A tyrosine, set beside an arginine and a helical turn away from a glutamate, lies at the heart of the site studied here on a bacterial transglycosylase SLT domain-containing protein. The structures and outcomes that follow were all computed, so each verdict is a prediction rather than an assay result.

Target sequence: MDNRSGLDQIYPEELIAIAERYFLTLSGPPKADSLGFDKGNDFDAYIRGWTRYWNEVLGEKDPLDPDLVKALIATESGFNPKARPPGKNPRRARGLMQITSKTREILKDESGELRDFLVNVDDNELDDPNLNIAAGIRWLFRKKEIARSKIGSATGWRDAVAEFKDYDDDPQNPQMHKFDEYYKRLKK

Starting 64-residue minibinder: SNEEKIEKIIKRIMKKLSKIIKLLDKLENSGDDDEESKEIVENIAFLLAIVAMEIKKLIRIIQQ

Predicted structure:
Amino acid sequence: MDNRSGLDQIYPEELIAIAERYFLTLSGPPKADSLGFDKGNDFDAYIRGWTRYWNEVLGEKDPLDPDLVKALIATESGFNPKARPPGKNPRRARGLMQITSKTREILKDESGELRDFLVNVDDNELDDPNLNIAAGIRWLFRKKEIARSKIGSATGWRDAVAEFKDYDDDPQNPQMHKFDEYYKRLKK
Amino acid sequence: SNEEKIEKIIKRIMKKLSKIIKLLDKLENSGDDDEESKEIVENIAFLLAIVAMEIKKLIRIIQQ
């Protein structure tokens, strides 16, 4: 039986509706500092809203900081919603949080590693800032889980960022230093 | 089974509704503090969005 109604899947029309109805009036972080990027403040509402949504839905006791997500986006795409690595690989990373086709497939796989709270977006929808950030933050929470399985109770969100960037075995990678600089600047 | 999935979603809904009820009690007791009241209302609205999404998941299962 072909069943498209995944138990905990959220679809683009719901992601759009949630953002349109609930995100404009939210206050708080991330800090309105562009970090030197032309579009550095263009997506703060989505960062704020989706971080809050996933913190609540996933019941995280150590809440994800929206400033951390903003710093991550700065290092992943420089706030370019159409960012791509060079080349023509149709499965390459896309958009603000650099989500690959492989990650997108995991995010919607009912029998995969996520189990619950799946996000069903297509490759061509990852250029949309709202959809990319919704999916990317969900994936970052999975990366926190993976980091915790390796490190245990001392795991923090920086460990999740390292896992997200595939630098968990190279914490001195220059990209982690750029992330640290942006995050520190946002916390001032 | 679908019955286990439905029970899990209902449990999540009940948990969020319990939080909303506590926030409504807090709102009733906030008095004239406009900033506290605004924050409480904002939280209630956000939890209602989550509950609406959970109900939509139930509808999808029932309509299979």
């Amino acid at each position: 039986m072909d069943n498209r109604s995944g138990l905990d899947q959220i679809y683009p029309e719901e992601l759009i509706a949630i953002a349109e109805r609930y995100f404009l009036t939210l206050s708080g972080p991330p800090k309105a500092d562009s970090l030197g990027f032309d579009k550095g403040n263009d997506f703060d509402a989505y960062i704020r809203g989706w971080t809050r949504y996933w913190n609540e839905v996933l019941g995280e006791k150590d809440p994800l900081d929206p400033d951390l997500v903003k710093a991550l986006i700065a290092t992943e795409s420089g706030f370019n919603p159409k960012a791509r690595p060079p080349g023509k690989n149709p499965r390459r990373a896309r958009g603000l949080m650099q989500i690959t086709s492989k990650t997108r497939e995991i995010l919607k796989d009912e029998s995969g590693e996520l189990r619950d709270f799946l996000v069903n977006v297509d490759d061509n929808e990852l250029d949309d800032p709202n959809l990319n950030i919704a999916a990317g933050i969900r994936w970052l929470f999975r990366k926190k889980e993976i980091a915790r399985s390796k490190i245990g109770s001392a795991t923090g969100w920086r460990d999740a960022v390292a896992e997200f960037k595939d630098y968990d075995d190279d914490p001195q990678n220059p990209q982690m230093h750029k992330f640290d600089e942006y995050y520190k600047r946002l916390k001032k | 089974s679908n019955e286990e999935k439905i029970e899990k979603i209902i449990k999540r809904i009940m948990k969020k509704l319990s939080k909303i009820i506590k926030l409504l009690d807090k709102l009733e007791n906030s008095g004239d503090d406009d900033e506290e009241s605004k924050e409480i209302v904002e939280n209630i609205a956000f939890l209602l969005a989550i509950v609406a999404m959970e109900i939509k998941k139930l509808i999808r299962i029932i309509q299979q």

That tyrosine, target Y53, and its nonpolar neighbors were bordered by charged residues, including D8, E14, R52 and E56. The binder laid its second helix across this surface, while its first helix offered lysines and an arginine to the target's acidic groups. Each step introduced mutations into the best design so far.

The first step was R12K/F46Y/K57M. Binder R12 and K57 had formed salt bridges with target D8, while F46 packed against target F23, L26, R52 and Y53. The prediction was of a far worse binder, for which no reliable pose emerged. Disturbing the charge pairs and enlarging the ring could each have contributed.

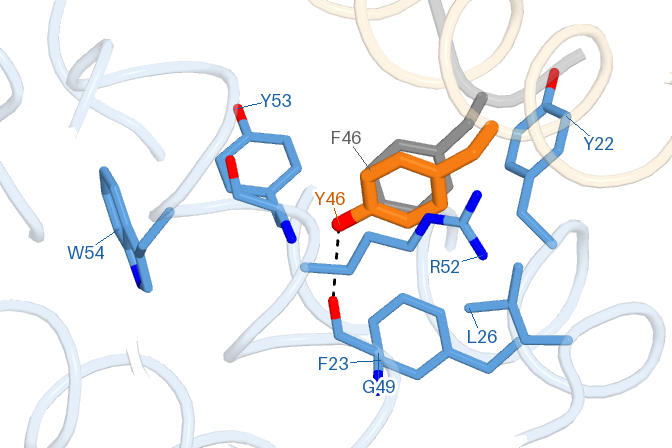
F46Y near target F23, L26, R52 and Y53, with the old side chain gray, the new one orange and target residues blue. Throughout, dashed lines are the polar contacts of just the one model drawn; the description keeps to bonds found in a majority of the models.

K5E/F46H/K57E altered the same ring and D8 partner, along with binder K5, which rested on target L7. Relative to the starting design, it was predicted to bind far worse. The model could not place it with confidence, although a glutamate facing target D8 would be expected to turn attraction into repulsion.

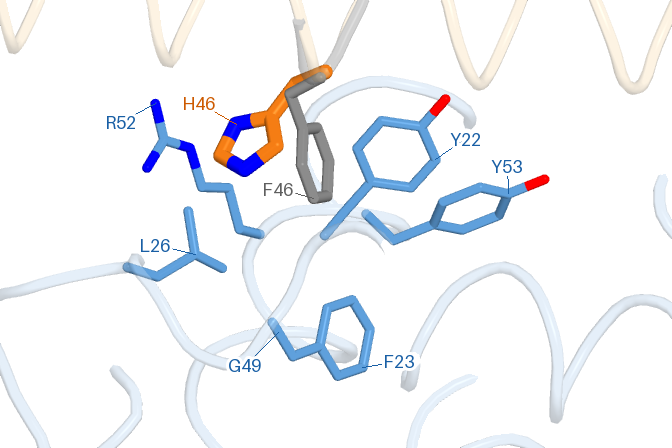
F46H near target F23, L26, R52 and Y53, with the variant laid onto the earlier pose.

K5V/L47K/K57H revisited both lysines and replaced binder L47, which lay against target E56. The variant was expected to bind much less avidly than the starting design. V5 still touched target L7 and K47 paired with E56, but H57 traded the D8 salt bridge for backbone hydrogen bonds to L7 and Q9. Binder K19, N43 and K56 also lost polar contacts, which the gains elsewhere apparently did not offset.

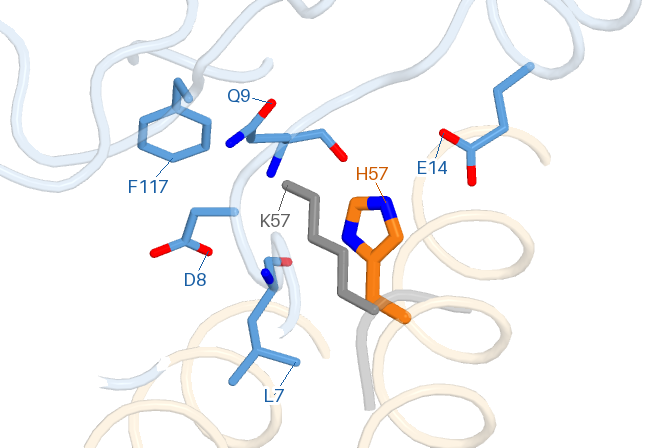
K57H among target L7, D8 and Q9.

M53I changed a binder methionine that packed on target I10 and E14. It gave a predicted improvement and became the best design so far. The isoleucine kept I10 and reached target I18, although binder K56 lost its salt bridge to E14. Fitting against both target isoleucines plausibly outweighed that loss.

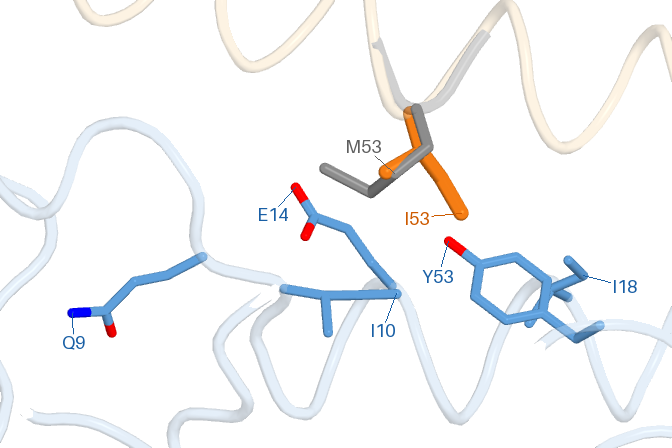
M53I beside target I10, E14 and I18.

K16Y/L47H/K56T followed. Binder K16 had formed a salt bridge with target E56, L47 had packed on that glutamate, and K56 had leaned on target E14. Against the M53I design, predicted binding was worse. Y16 offered E56 a hydrogen bond without a charge, H47 made no lasting contact, and T56 stayed on E14. Binder F46 also slipped from target L26 toward E56, so the cost may have arisen around that glutamate.

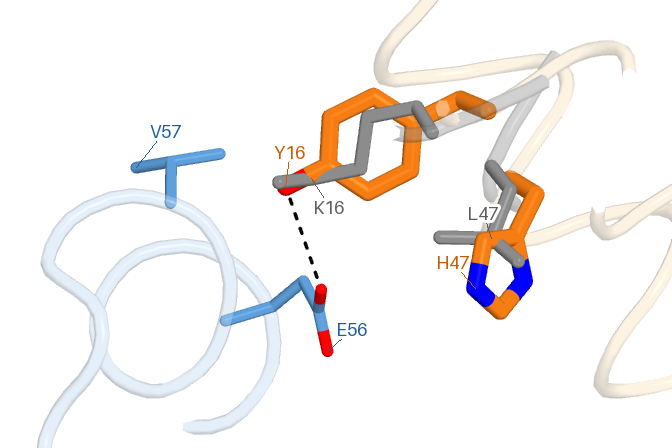
K16Y and L47H near target E56 and V57.

N43Q/I50Q/E54Q replaced binder N43, a hydrogen-bond partner of target R52; I50, which covered target Y53, E56 and V57; and E54, which sat near the like charge of target D8. The variant was expected to bind far less avidly. It adopted a different pose, with Q50 on target I10 and E14, Q54 hydrogen-bonded to E13 and E14, and Q43 only grazing V57. Placing an amide on the nonpolar patch was a plausible cause, though not an isolated one.

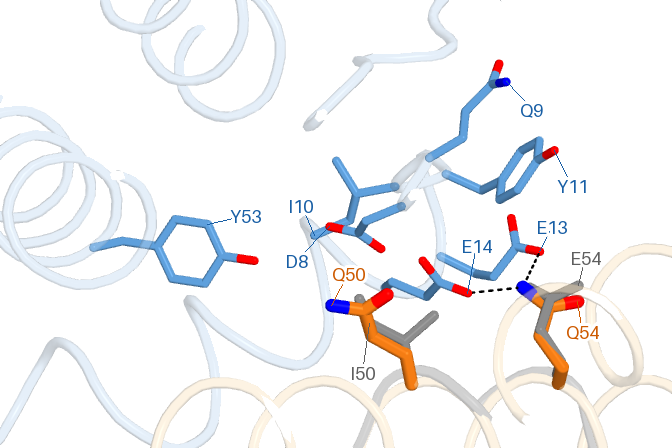
I50Q and E54Q near target I10, E13 and E14, with the old binder laid onto the new pose.

In E42D/A45V/F46L, binder E42 had by then only brushed target T25, S27 and R52, A45 had rested on Y22, and F46 had occupied its aromatic niche beside Y53. The prediction was of a better binder, and all three mutations were carried forward. D42 packed on target L26, hydrogen-bonded to S27 and formed a salt bridge with R52. V45 kept Y22, L46 kept R52 and Y53, and binder K16 and K38 gained hydrogen bonds to the target backbone. Shorter side chains at 42 and 46 may have let the helix settle closer, but no single mutation could be credited.

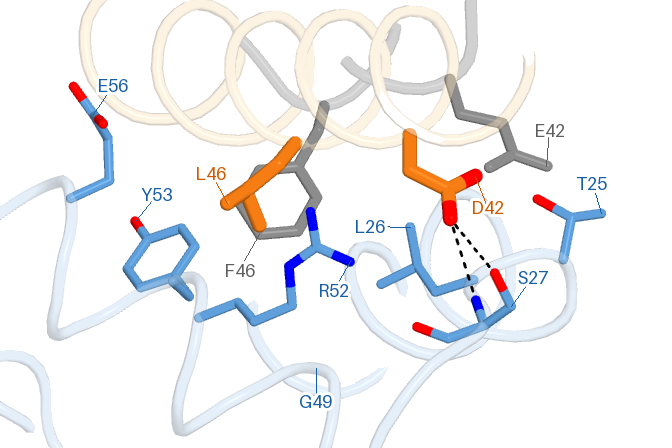
F46L and E42D near target L26, S27, R52 and Y53.

I55T altered a binder residue with no persistent target contact. Relative to the best design so far, it was predicted to bind about the same, and it was not retained. The threonine was equally uninvolved, as suited a position outside the interface.

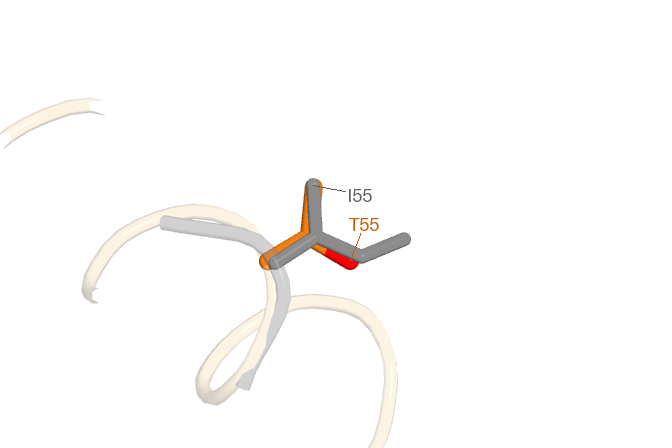
I55T, with no target residue close enough to be drawn.

I50L/A52P/I53L changed binder I50, over target Y53, E56 and V57; A52, at the edge of Y22; and I53, on I10, E14 and I18. The variant was expected to bind much less avidly. The pose shifted, L50 lost target E56, L53 lost I10, and several first-helix contacts disappeared. P52 made no steady contact, but proline lacks the backbone NH that a helix needs and may have distorted the binding face.

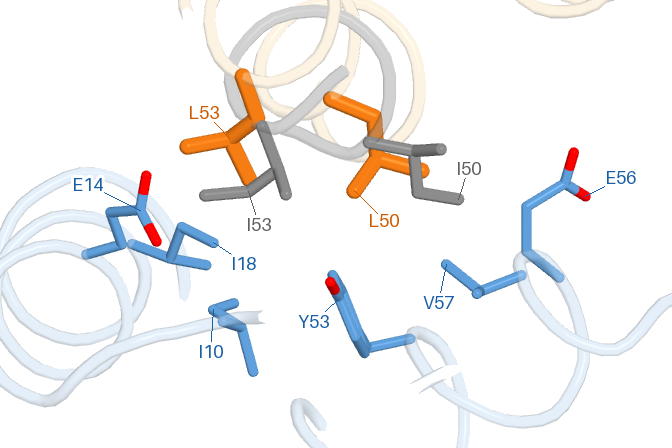
I53L and I50L near target I10, I18, Y53 and V57.

K56V shortened the binder lysine lying against target E14. The change was predicted to be neutral and was set aside. Valine packed on the same glutamate, suggesting that the positive charge contributed little here.

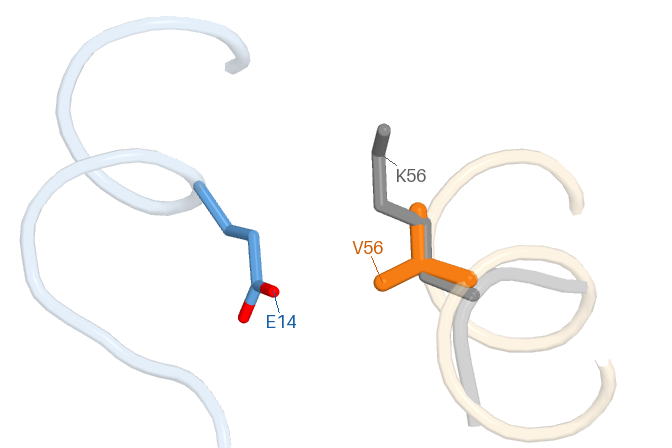
K56V beside target E14.

I50V trimmed the binder isoleucine on target Y53, E56 and V57. Compared with the best design so far, modelled binding was about the same, and the isoleucine stayed. V50 lost E56, while binder A49 reached target I18 and binder I53 reached target Y53. Those neighbors seemed to compensate for the missing carbon.

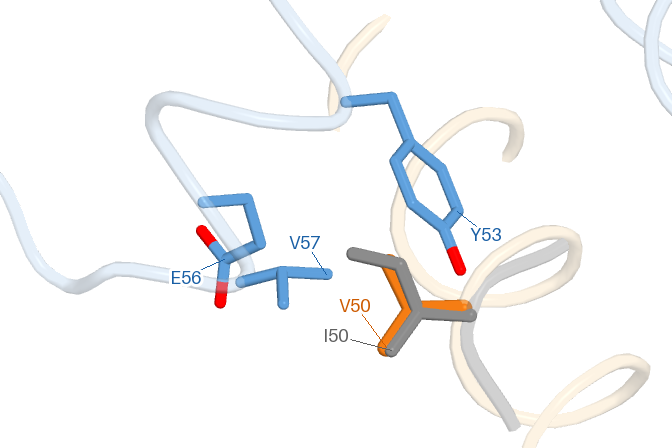
I50V against target Y53, E56 and V57.

K16R/N43Q/L48M involved binder K16, paired with the side chain and backbone of target E56; N43, bonded to R52; and L48, scarcely touching Y22. The variant was expected to bind about as well as its parent and was not adopted. R16 kept only the backbone bond, Q43 hydrogen-bonded to both R52 and E56, and M48 remained peripheral. The gain and loss may have balanced, and the tolerance of Q43 pointed toward positions 50 or 54 for the earlier change of pose.

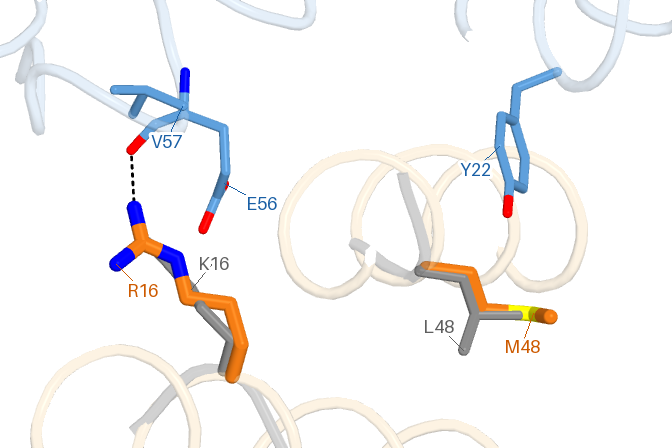
K16R and L48M near target Y22, E56 and V57.

L46Y put a ring in place of the binder leucine on target R52 and Y53. The prediction was of a far worse binder. Yet the tyrosine added packing on target F23, L26 and G49, with a hydrogen bond to the G49 backbone. The contacts alone did not explain the result; crowding or the cost of burying a hydroxyl was possible, and either would fit the earlier outcome with F46Y.

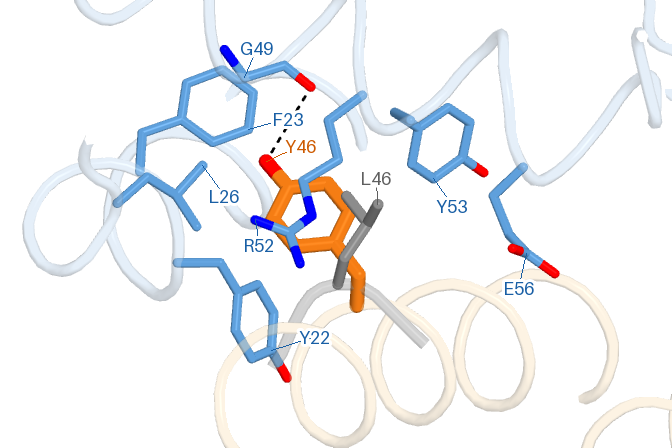
L46Y among target F23, L26, G49, R52 and Y53.

I53Q made the binder residue on target I10, E14 and I18 polar. Relative to the best design so far, it was predicted to bind about the same, and I53 was kept. Glutamine preserved that packing and hydrogen-bonded to E14, perhaps repaying the burial of its amide. Reach toward I18 therefore seemed more important than strict hydrophobicity.

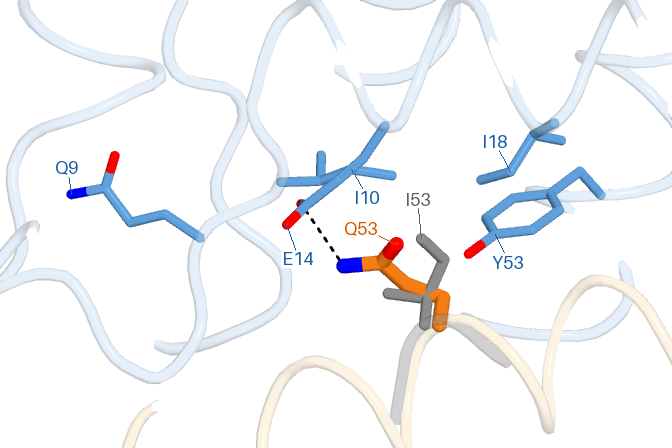
I53Q beside target I10, E14 and I18.

L47F/A49K/I50V changed binder residues lying on target E56, on Y22 and on the Y53 patch, respectively. The variant was expected to bind far less avidly, and no dependable pose was found. Because I50V alone had been tolerated, suspicion fell on the bulkier F47 and K49, the latter replacing an alanine close against the target.

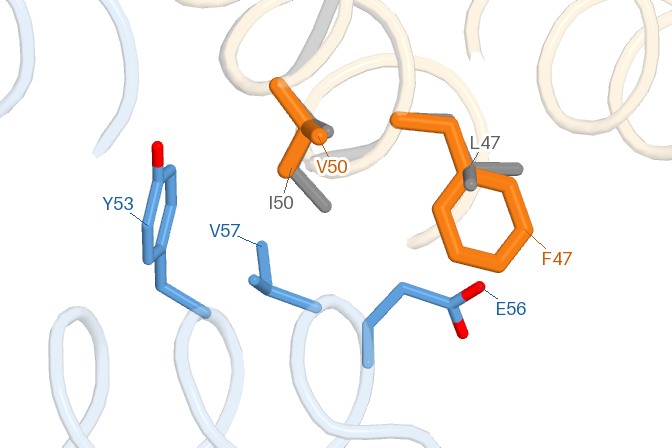
I50V and L47F near target Y53, E56 and V57, with the variant laid onto the earlier pose.

R12I/R60Q/Q64E removed two binder arginines and altered a terminal glutamine that skimmed target R4. R12 had engaged target D8 and F117, and R60 had engaged the Q9 backbone, Y11 and E14. This was predicted to be a far worse binder. None of the replacements held a contact, and although binder K56 regained its salt bridge to E14, that apparently could not substitute for the arginines.

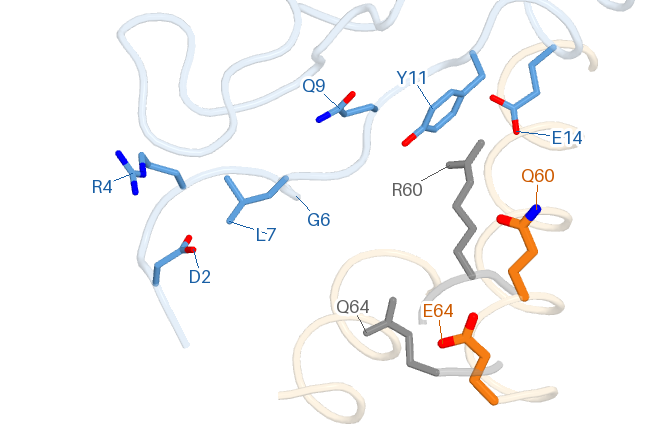
R60Q and Q64E near target R4, Q9, Y11 and E14.

K8E/K19R/Q63K changed binder K8 and K19, salt-bridged to target D116 and E56 respectively, and the noncontacting Q63. Against the best design so far, it was predicted to bind worse. R19 preserved its salt bridge and K63 stayed free, but E8 lost D116. Binder R12 also left target F117 and K16 lost its backbone bond, suggesting that the charge reversal loosened the first helix.

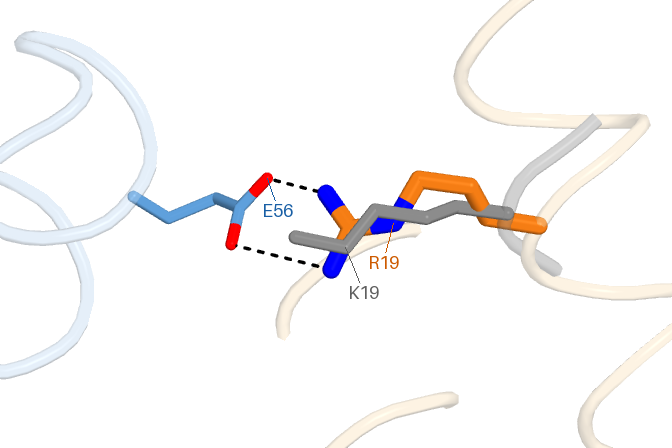
K19R beside target E56.

K5H/L46I/A52D replaced binder K5, by then only grazing target L7; L46, on R52 and Y53; and A52, at the fringe of Y22. The variant was predicted to bind more avidly and was adopted. H5 packed on target L7, and I46 on L26 and R52. D52 lay against target I18 and Y22, hydrogen-bonding to the tyrosine and forming a salt bridge with R21, while binder A49 gained I18 and Y53. The new polar anchor was an attractive explanation, but the mutations were not tested separately.

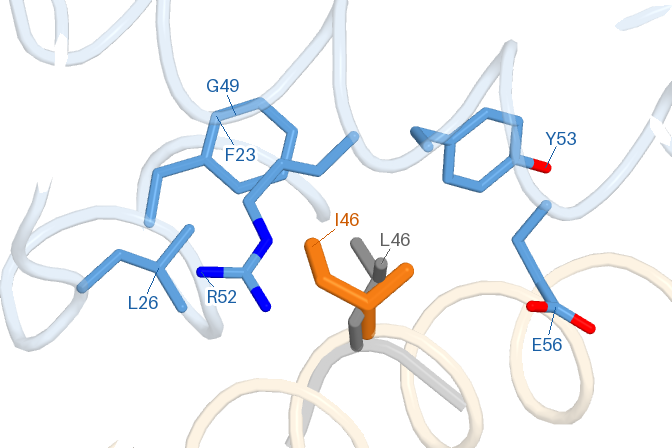
L46I near target L26, R52 and Y53.

This variant was the best overall. It differed from the start by K5H/E42D/A45V/F46I/A52D/M53I and was predicted to bind far better, with a confidently modelled interface.

Final sequence: SNEEHIEKIIKRIMKKLSKIIKLLDKLENSGDDDEESKEIVDNIVILLAIVDIEIKKLIRIIQQ

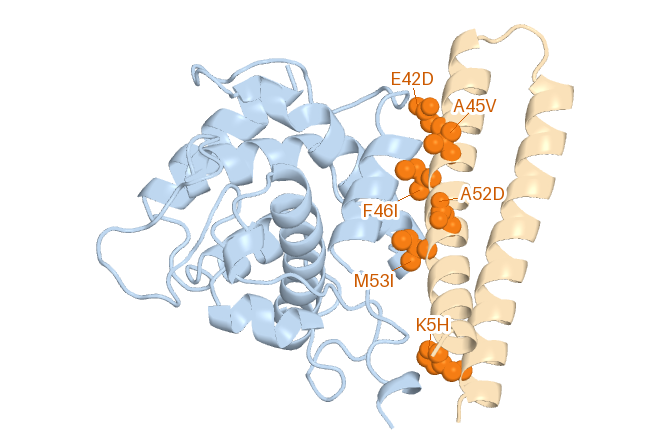
The final complex, with the target pale blue, the binder pale orange and the side chains that differ from the start as orange spheres.

Taken together, the predictions favored compact nonpolar side chains along the binder's second helix: valine at 45 on target Y22, isoleucine or leucine at 46 beside R52, leucine at 47 on E56, alanine at 49, and isoleucine or valine at 50 over Y53 and V57. Binder position 53 did best spanning target I10 and I18, with either isoleucine or glutamine.

Around this core, the favored designs matched the target's charges. Binder aspartates at 42 and 52 met target R52 and R21, and an amide at 43 also bonded to R52. Binder K8 faced target D116, R12 and K57 faced D8, positive residues at 16 and 19 faced E56, and R60 faced E14. Positions 55 and 56 were permissive.

The clearest substitution to avoid was tyrosine at binder position 46, despite its additional contacts. On evidence from combined mutations, the predictions also disfavored proline within the binding helix, bulk at 49, a polar residue at 50, and removing or reversing the positive charges at 8, 12, 57 and 60.